Substitutions in a minibinder against Replication factor A

The target was Replication factor A from Euryarchaeota.

Target sequence: MKYNFSVEKDIREIKGDETLVSFVGVVVSIDPSTYTLVIDDGTGAISVSSENLYEMESILRVIGTPYKEGGQVIIDSDIIQDFKDFNIELFRKVQQLEKEVYE

Starting minibinder sequence: SMVYDAIMELFNQARRGEISISELVENLERLRREHPEEFLEQIMKALEEAIDMLEDAIKEARETGGVTKAELVLIAQSIRALLDMAPKVLEELQ

Modelled complex:
Amino acid sequence: MKYNFSVEKDIREIKGDETLVSFVGVVVSIDPSTYTLVIDDGTGAISVSSENLYEMESILRVIGTPYKEGGQVIIDSDIIQDFKDFNIELFRKVQQLEKEVYE
Amino acid sequence: SMVYDAIMELFNQARRGEISISELVENLERLRREHPEEFLEQIMKALEEAIDMLEDAIKEARETGGVTKAELVLIAQSIRALLDMAPKVLEELQ
């Protein structure tokens, strides 16, 4: 299977037509009946469809495919990473260096 | 460690264009499955080294032109693959 690169985005930048996005945010709402999370990264909030439940206030990295439903953008998650087990400084450094390479 | 060395060899092959990014990912997934308890720590170490390498390559490209844009892109793509393979997330997908 061919690998698709995720593109790191602020939630407010997600349009719904991207192939694969990545973002980090805080769980601000959980709907266990629909397995839906709302994640807020400080620029916006977005609904994420997940196979698992997560706790309120967890910091998560989400990699997934956006799609539009009823005029809203929803993320069909592929990968959810508990970000407390991940080095935030390295993550931010990668973002910075990617900008330097592609700009 | 053997896992760290394997990750770094795969990364170096990908950034040199000797294997594709898809091949890098496939082999990282195999290595993760074979060494589930070690993979997270070792890929984080590899990521730290790979980031330093990209930073140095960017400086070289700016200062001497000795590194091409295509080379920088391959390094960056290889780093993104490492970042996306973090074992906590992979464990949740299995």

All structures were computer models, and every effect on binding was predicted from them rather than measured.

The mutant changing binder lysine 69 to arginine showed essentially unchanged predicted binding. Lys69, in helix 4, had rested against target Val101 and hydrogen-bonded to its backbone. Arginine kept the hydrogen bond without the packing, suggesting that either long basic side chain could serve. The starting design remained the incumbent.

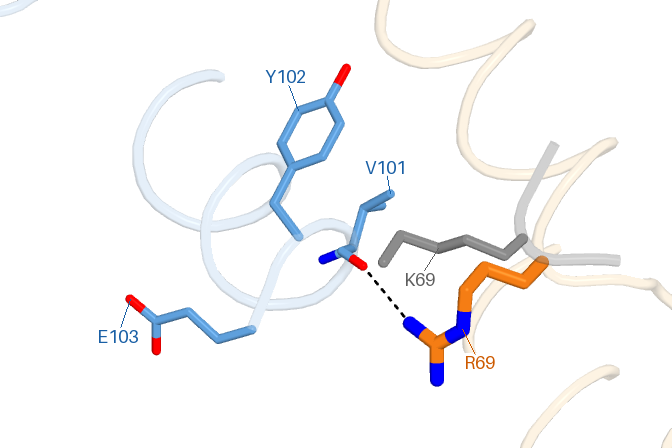
Lysine 69 to arginine beside target Val101, Tyr102 and Glu103, with the old side chain in gray, the new one in orange and target residues in blue. These views use one predicted model apiece and draw its polar contacts as dashes; a bond that most other predictions lack is treated as absent in the text.

Against the incumbent, isoleucine 51 to aspartate with glutamate 55 to leucine was computed to be strongly negative for binding. In binder helix 3, Ile51 had contacted target Leu90, Lys93 and Val94, while Glu55 formed a salt bridge with target Lys93 and touched Leu97. The mutant could not be placed reliably on the target. A charge introduced beside nonpolar residues and the removal of a salt bridge were both plausible causes.

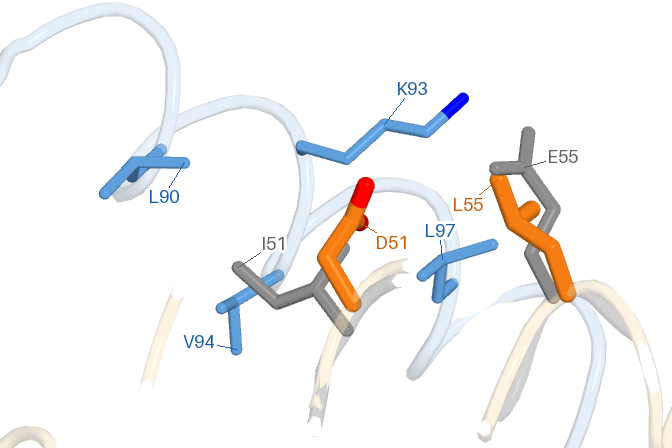
Isoleucine 51 to aspartate and glutamate 55 to leucine, overlaid on the incumbent's pose near target Leu90, Lys93, Val94 and Leu97.

Isoleucine 7 to valine was judged inconsequential for predicted binding. This position in binder helix 1 made no consistent contact with the target in either form, and the substitution was not retained.

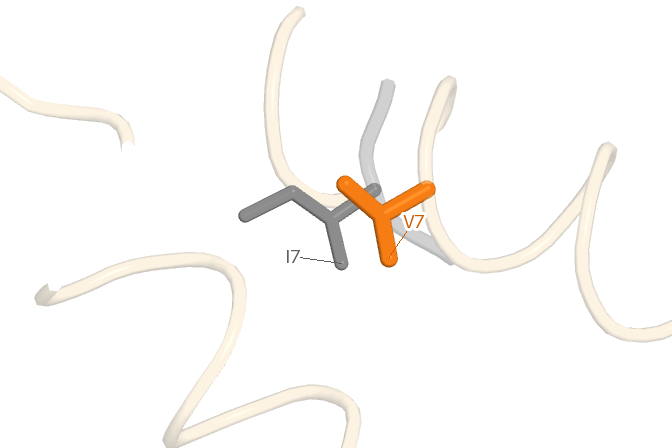
Isoleucine 7 to valine, with no target residue near enough to be drawn.

The valine 89 to serine mutant showed poorer predicted binding. Val89, in binder helix 4, had lain against target Ile79, Ile80 and Gln81. No dependable bound arrangement emerged for the mutant, but a small polar side chain probably covered those isoleucines less well.

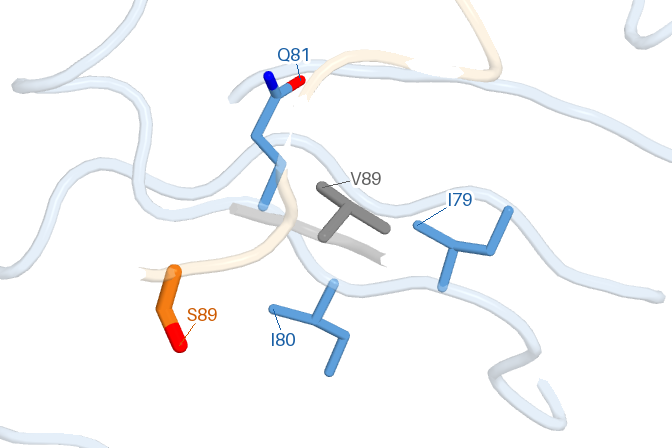
Valine 89 to serine, overlaid on the incumbent's pose near target Ile79, Ile80 and Gln81.

Proline 87 to isoleucine with leucine 90 to histidine was computed to be strongly positive for binding. Neither original residue in binder helix 4 had engaged the target steadily. Ile87 now met target Gln81, Phe83, Phe86 and Phe91, while His90 hydrogen-bonded to the backbone of target Lys84 and touched Asp85 and Phe86. Binder Leu47 replaced Glu48 against target Leu90, and helix 2 gave up contacts with target Tyr3 and Phe5. Isoleucine plausibly suited the aromatic cluster, and removing proline may have steadied the helix, although neither substitution was tested alone. This mutant became the incumbent.

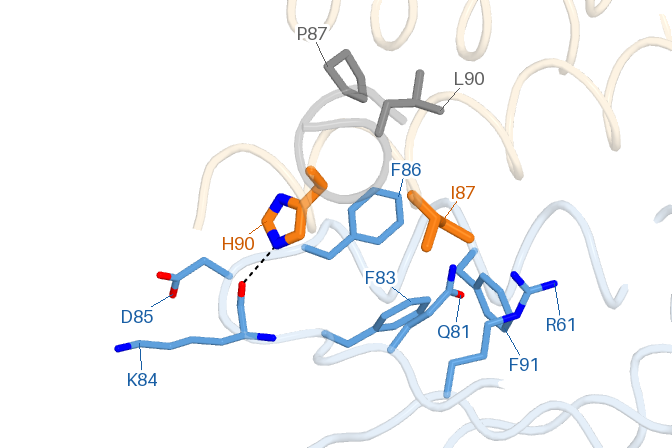
Proline 87 to isoleucine and leucine 90 to histidine near target Gln81, Phe83, Lys84, Phe86 and Phe91, with the old binder overlaid on the new pose.

Isoleucine 79 to valine had little consequence for predicted binding. Both side chains reached target Val94 from binder helix 4, so the extra carbon appeared dispensable. Contacts elsewhere shifted in both directions, and Ile79 was kept.

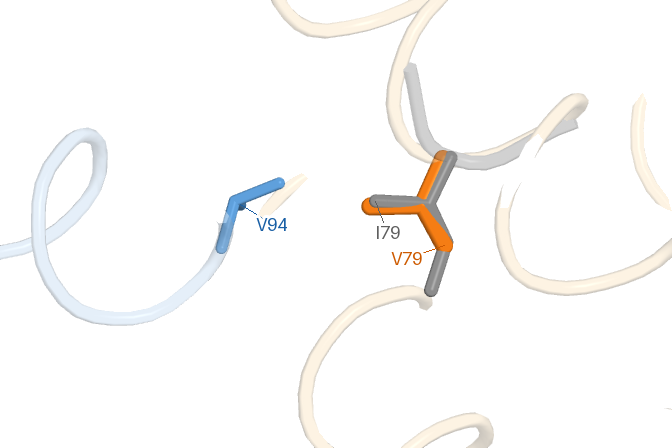
Isoleucine 79 to valine beside target Val94.

The mutant combining leucine 47 to glutamate with isoleucine 58 to tyrosine showed far poorer predicted binding. In binder helix 3, Leu47 had covered target Leu90, and Ile58 had covered target Val101. The mutant's position on the target was uncertain. A carboxylate at one nonpolar contact or a bulky ring at the other could have disrupted the fit.

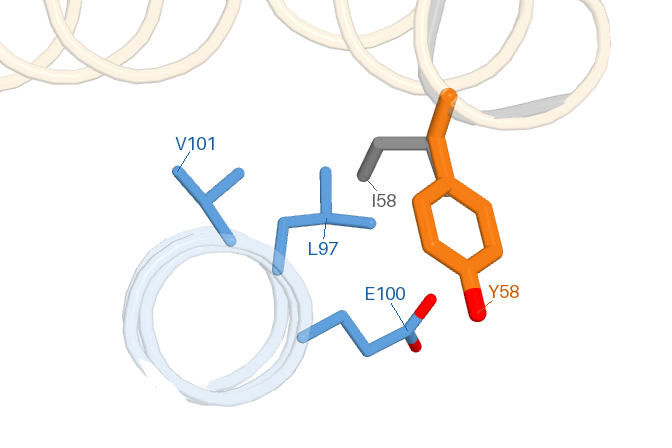
Isoleucine 58 to tyrosine, overlaid on the incumbent's pose near target Leu97, Glu100 and Val101.

Relative to the incumbent, glutamate 91 to lysine was computed to be negative for binding. Glu91, near the end of binder helix 4, had leaned on target Gln81, which lysine only grazed. The diminished contact or the reversed charge may have been responsible.

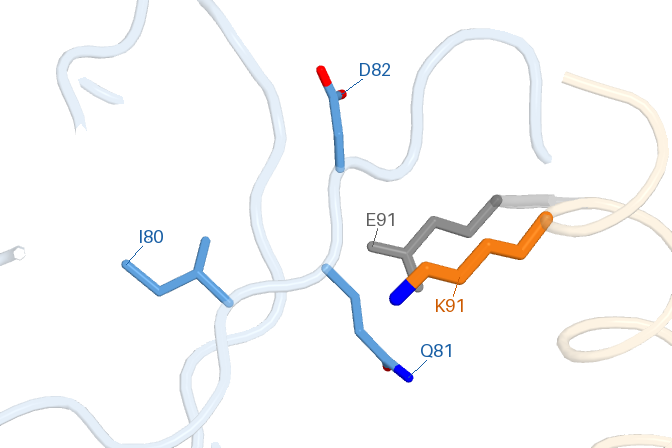
Glutamate 91 to lysine beside target Ile80, Gln81 and Asp82.

Arginine 80 to methionine with glutamate 91 to arginine was judged detrimental to predicted binding. Arg80, in binder helix 4, had formed salt bridges with target Glu8 and Glu98, despite lying near the target's positive Arg61. Methionine merely touched Glu98. Binder Arg91 kept the contact with target Gln81 and added a hydrogen bond to the Asp82 backbone. The lost salt bridges offered a likely explanation, though a positive charge at 91 may also have contributed.

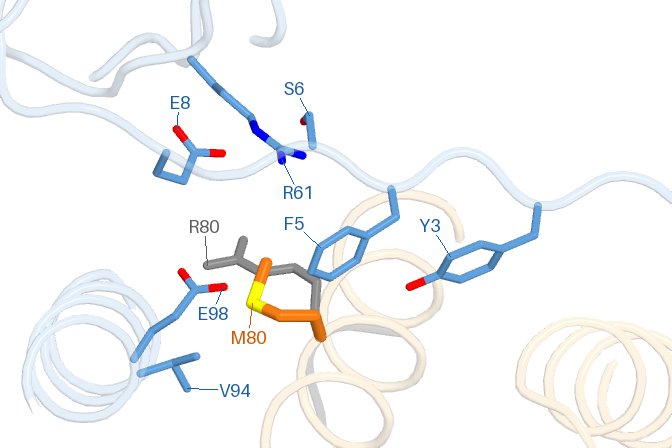
Arginine 80 to methionine near target Glu8, Arg61, Val94 and Glu98.

The leucine 83 to tyrosine mutant showed weaker predicted binding. Leu83, in binder helix 4, had nestled among target Phe86, Phe91 and Val94. Tyrosine kept the latter two but lost Phe86, and binder Met44 also shifted from target Phe86 to Phe91. The larger, hydroxyl-bearing ring seemed to fit this nonpolar site less well.

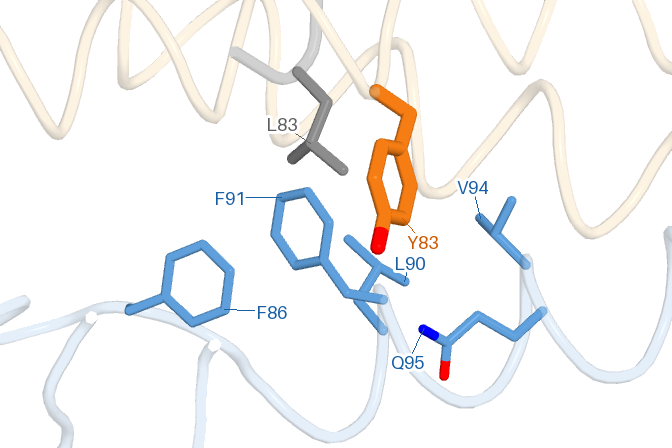
Leucine 83 to tyrosine among target Phe86, Leu90, Phe91, Val94 and Gln95.

The computed effect of leucine 47 to valine with leucine 83 to phenylalanine was negative for binding. The shorter Val47 no longer reached target Leu90, whereas binder Phe83 touched it while preserving the contacts with target Phe86, Phe91 and Val94. Together with the tyrosine result, this suggested that an aromatic ring was too bulky at 83, but the shortening at 47 could also have accounted for the decline.

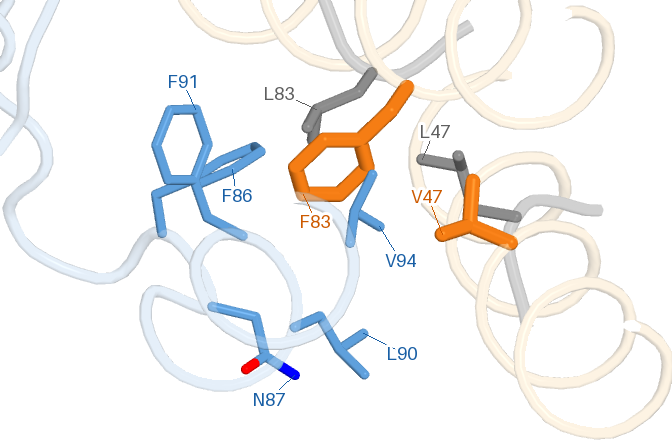
Leucine 47 to valine and leucine 83 to phenylalanine near target Phe86, Leu90, Phe91 and Val94.

Isoleucine 51 to lysine with arginine 80 to asparagine was predicted to be highly detrimental to binding. No reliable complex was obtained. In the incumbent's arrangement, binder Lys51 would have brought a positive charge to target Leu90, Val94 and the similarly charged Lys93, while binder Asn80 could not have maintained salt bridges with target Glu8 and Glu98. The two effects could not be separated.

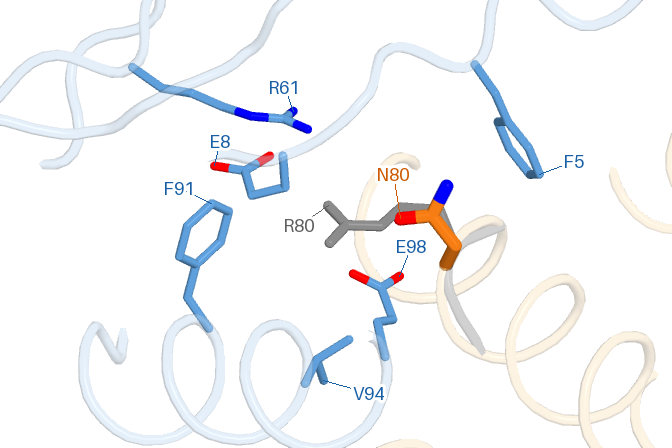
Arginine 80 to asparagine, overlaid on the incumbent's pose near target Glu8, Arg61 and Glu98.

The histidine 90 to tyrosine mutant showed poorer predicted binding. Both binder side chains lay against target Asp85 and Phe86, but the hydrogen bond moved from the backbone of target Lys84 to that of Asp85. The smaller histidine ring may have matched the geometry of this target loop more closely.

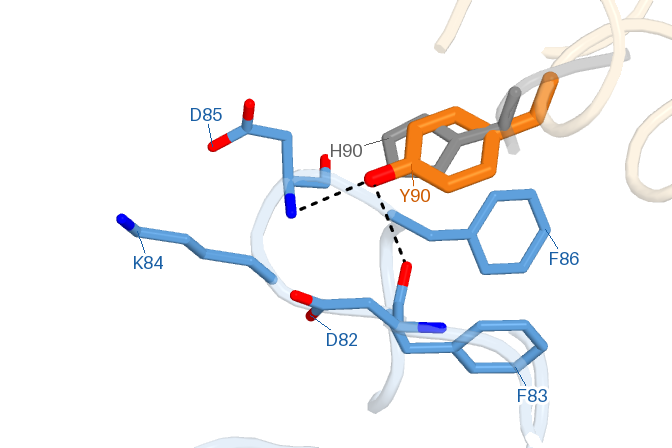
Histidine 90 to tyrosine beside target Phe83, Lys84, Asp85 and Phe86.

Compared with the incumbent, isoleucine 21 to tryptophan with isoleucine 51 to tryptophan was computed to be strongly negative for binding. Position 21, in binder helix 2, had no persistent target contact before or after. Trp51 still met target Lys93 and Val94 but exchanged Leu90 for Leu97, and binder Glu55 lost both its salt bridge with Lys93 and its contact with Leu97. The large ring at 51 probably crowded Glu55, although an effect of Trp21 on the binder's fold could not be excluded.

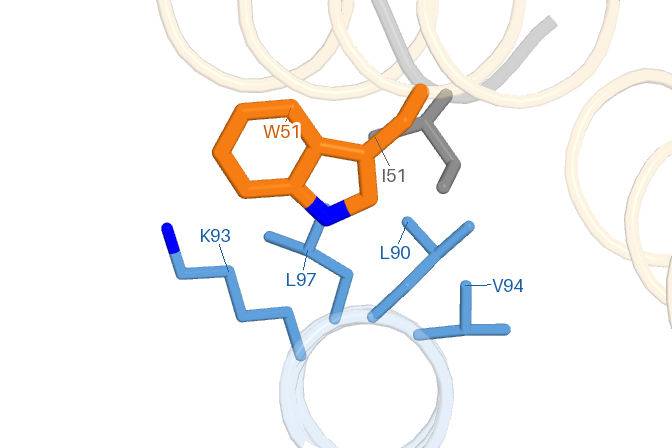
Isoleucine 51 to tryptophan beside target Leu90, Lys93, Val94 and Leu97.

Isoleucine 51 to threonine was judged beneficial for predicted binding. Where isoleucine had touched target Leu90, Lys93 and Val94, threonine touched only Leu90, so the local contacts did not explain the gain. Elsewhere, binder Met44 reached target Asn87, binder Glu48 regained target Leu90, and binder His90 traded target Asp85 for Phe83. A smaller, uncharged side chain may have let the helices settle more favorably. Thr51 was carried forward in the new incumbent.

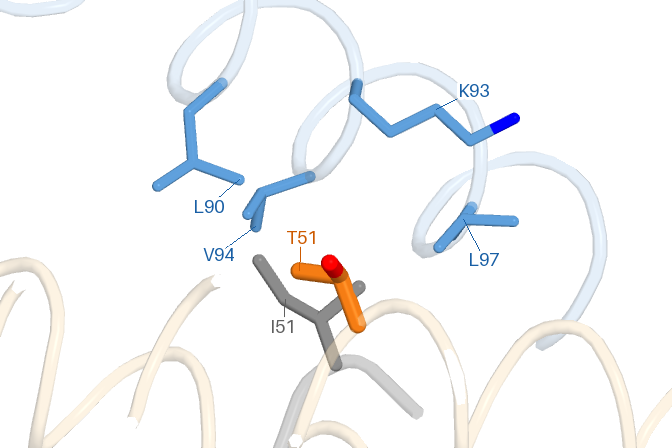
Isoleucine 51 to threonine beside target Leu90, Lys93, Val94 and Leu97.

The glutamate 91 to glutamine mutant showed better predicted binding. In the incumbent, binder Glu91 only brushed target Ile80 and Gln81. Glutamine packed against Gln81 and hydrogen-bonded to the backbone of target Asp82, which also gained a hydrogen bond from binder Gln94. Because lysine had fared poorly here, removing the negative charge was unlikely to be the whole explanation; a neutral amide probably suited the target strand better than either charge. This mutant became the incumbent.

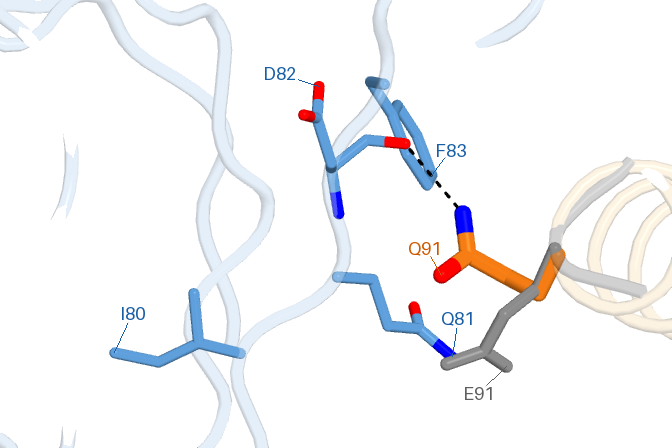
Glutamate 91 to glutamine beside target Ile80, Gln81, Asp82 and Phe83.

Isoleucine 87 to aspartate with glutamine 91 to glutamate was computed to be strongly negative for binding. Binder Asp87 formed a salt bridge with target Arg61 but abandoned the target's Phe83, Phe86 and Phe91. Binder Glu91 hydrogen-bonded to target Gln81 instead of the Asp82 backbone, and binder His90 lost its bond to target Lys84. The change at 91 reversed a favorable substitution, and uncovering the aromatic cluster probably added a cost that the salt bridge could not offset.

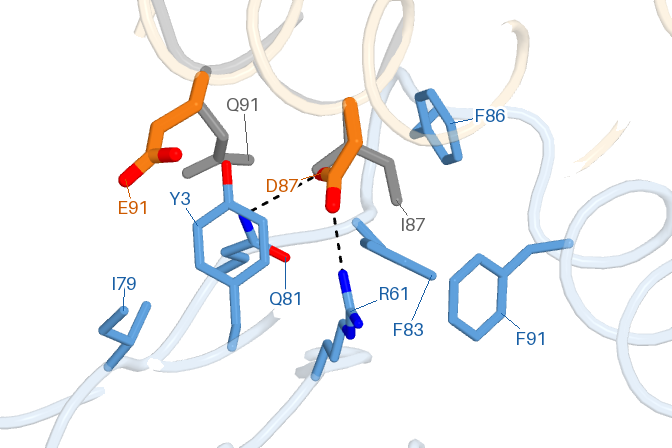
Isoleucine 87 to aspartate and glutamine 91 to glutamate near target Arg61, Gln81, Phe83, Phe86 and Phe91.

The best-ranked design carried proline 87 to isoleucine, leucine 90 to histidine, isoleucine 51 to threonine and glutamate 91 to glutamine. Its interface was modelled with confidence, and its predicted binding was far better than that of the start.

Final minibinder sequence: SMVYDAIMELFNQARRGEISISELVENLERLRREHPEEFLEQIMKALEEATDMLEDAIKEARETGGVTKAELVLIAQSIRALLDMAIKVHQELQ

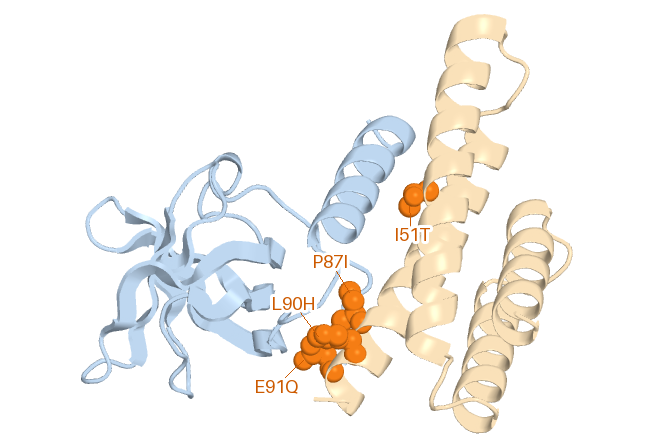
The whole final complex, with the target in pale blue, the binder in pale orange and side chains that differ from the start as orange spheres.

Overall, the predictions favored a binder that laid aliphatic side chains from helices 3 and 4 along the target's nonpolar surface. Binder Leu83 and Ile87 together covered target Phe83, Phe86, Phe91 and Val94, and either isoleucine or valine served at 79. Binder Leu47 met target Leu90, while binder Leu54 and Ile58 covered target Leu97 and Val101. At binder position 51, small, uncharged threonine ranked highest.

Around this core, the favored design used His90 and a neutral Gln91 to hydrogen-bond to the target backbone at Lys84 and Asp82. Binder Glu55, Arg62 and Arg80 paired with target Lys93, Glu100 and Glu98, respectively, although none of these pairs was tested alone. Conservative substitutions at binder positions 7 and 69 mattered little. The predictions disfavored tyrosine at 83 or 90, lysine at 91 and, in the starting design, serine at 89. With the lesser certainty of paired substitutions, they also argued against charge at 47, 51 or 87, aromatic bulk at 51 or 58, and the removal of Glu55 or Arg80.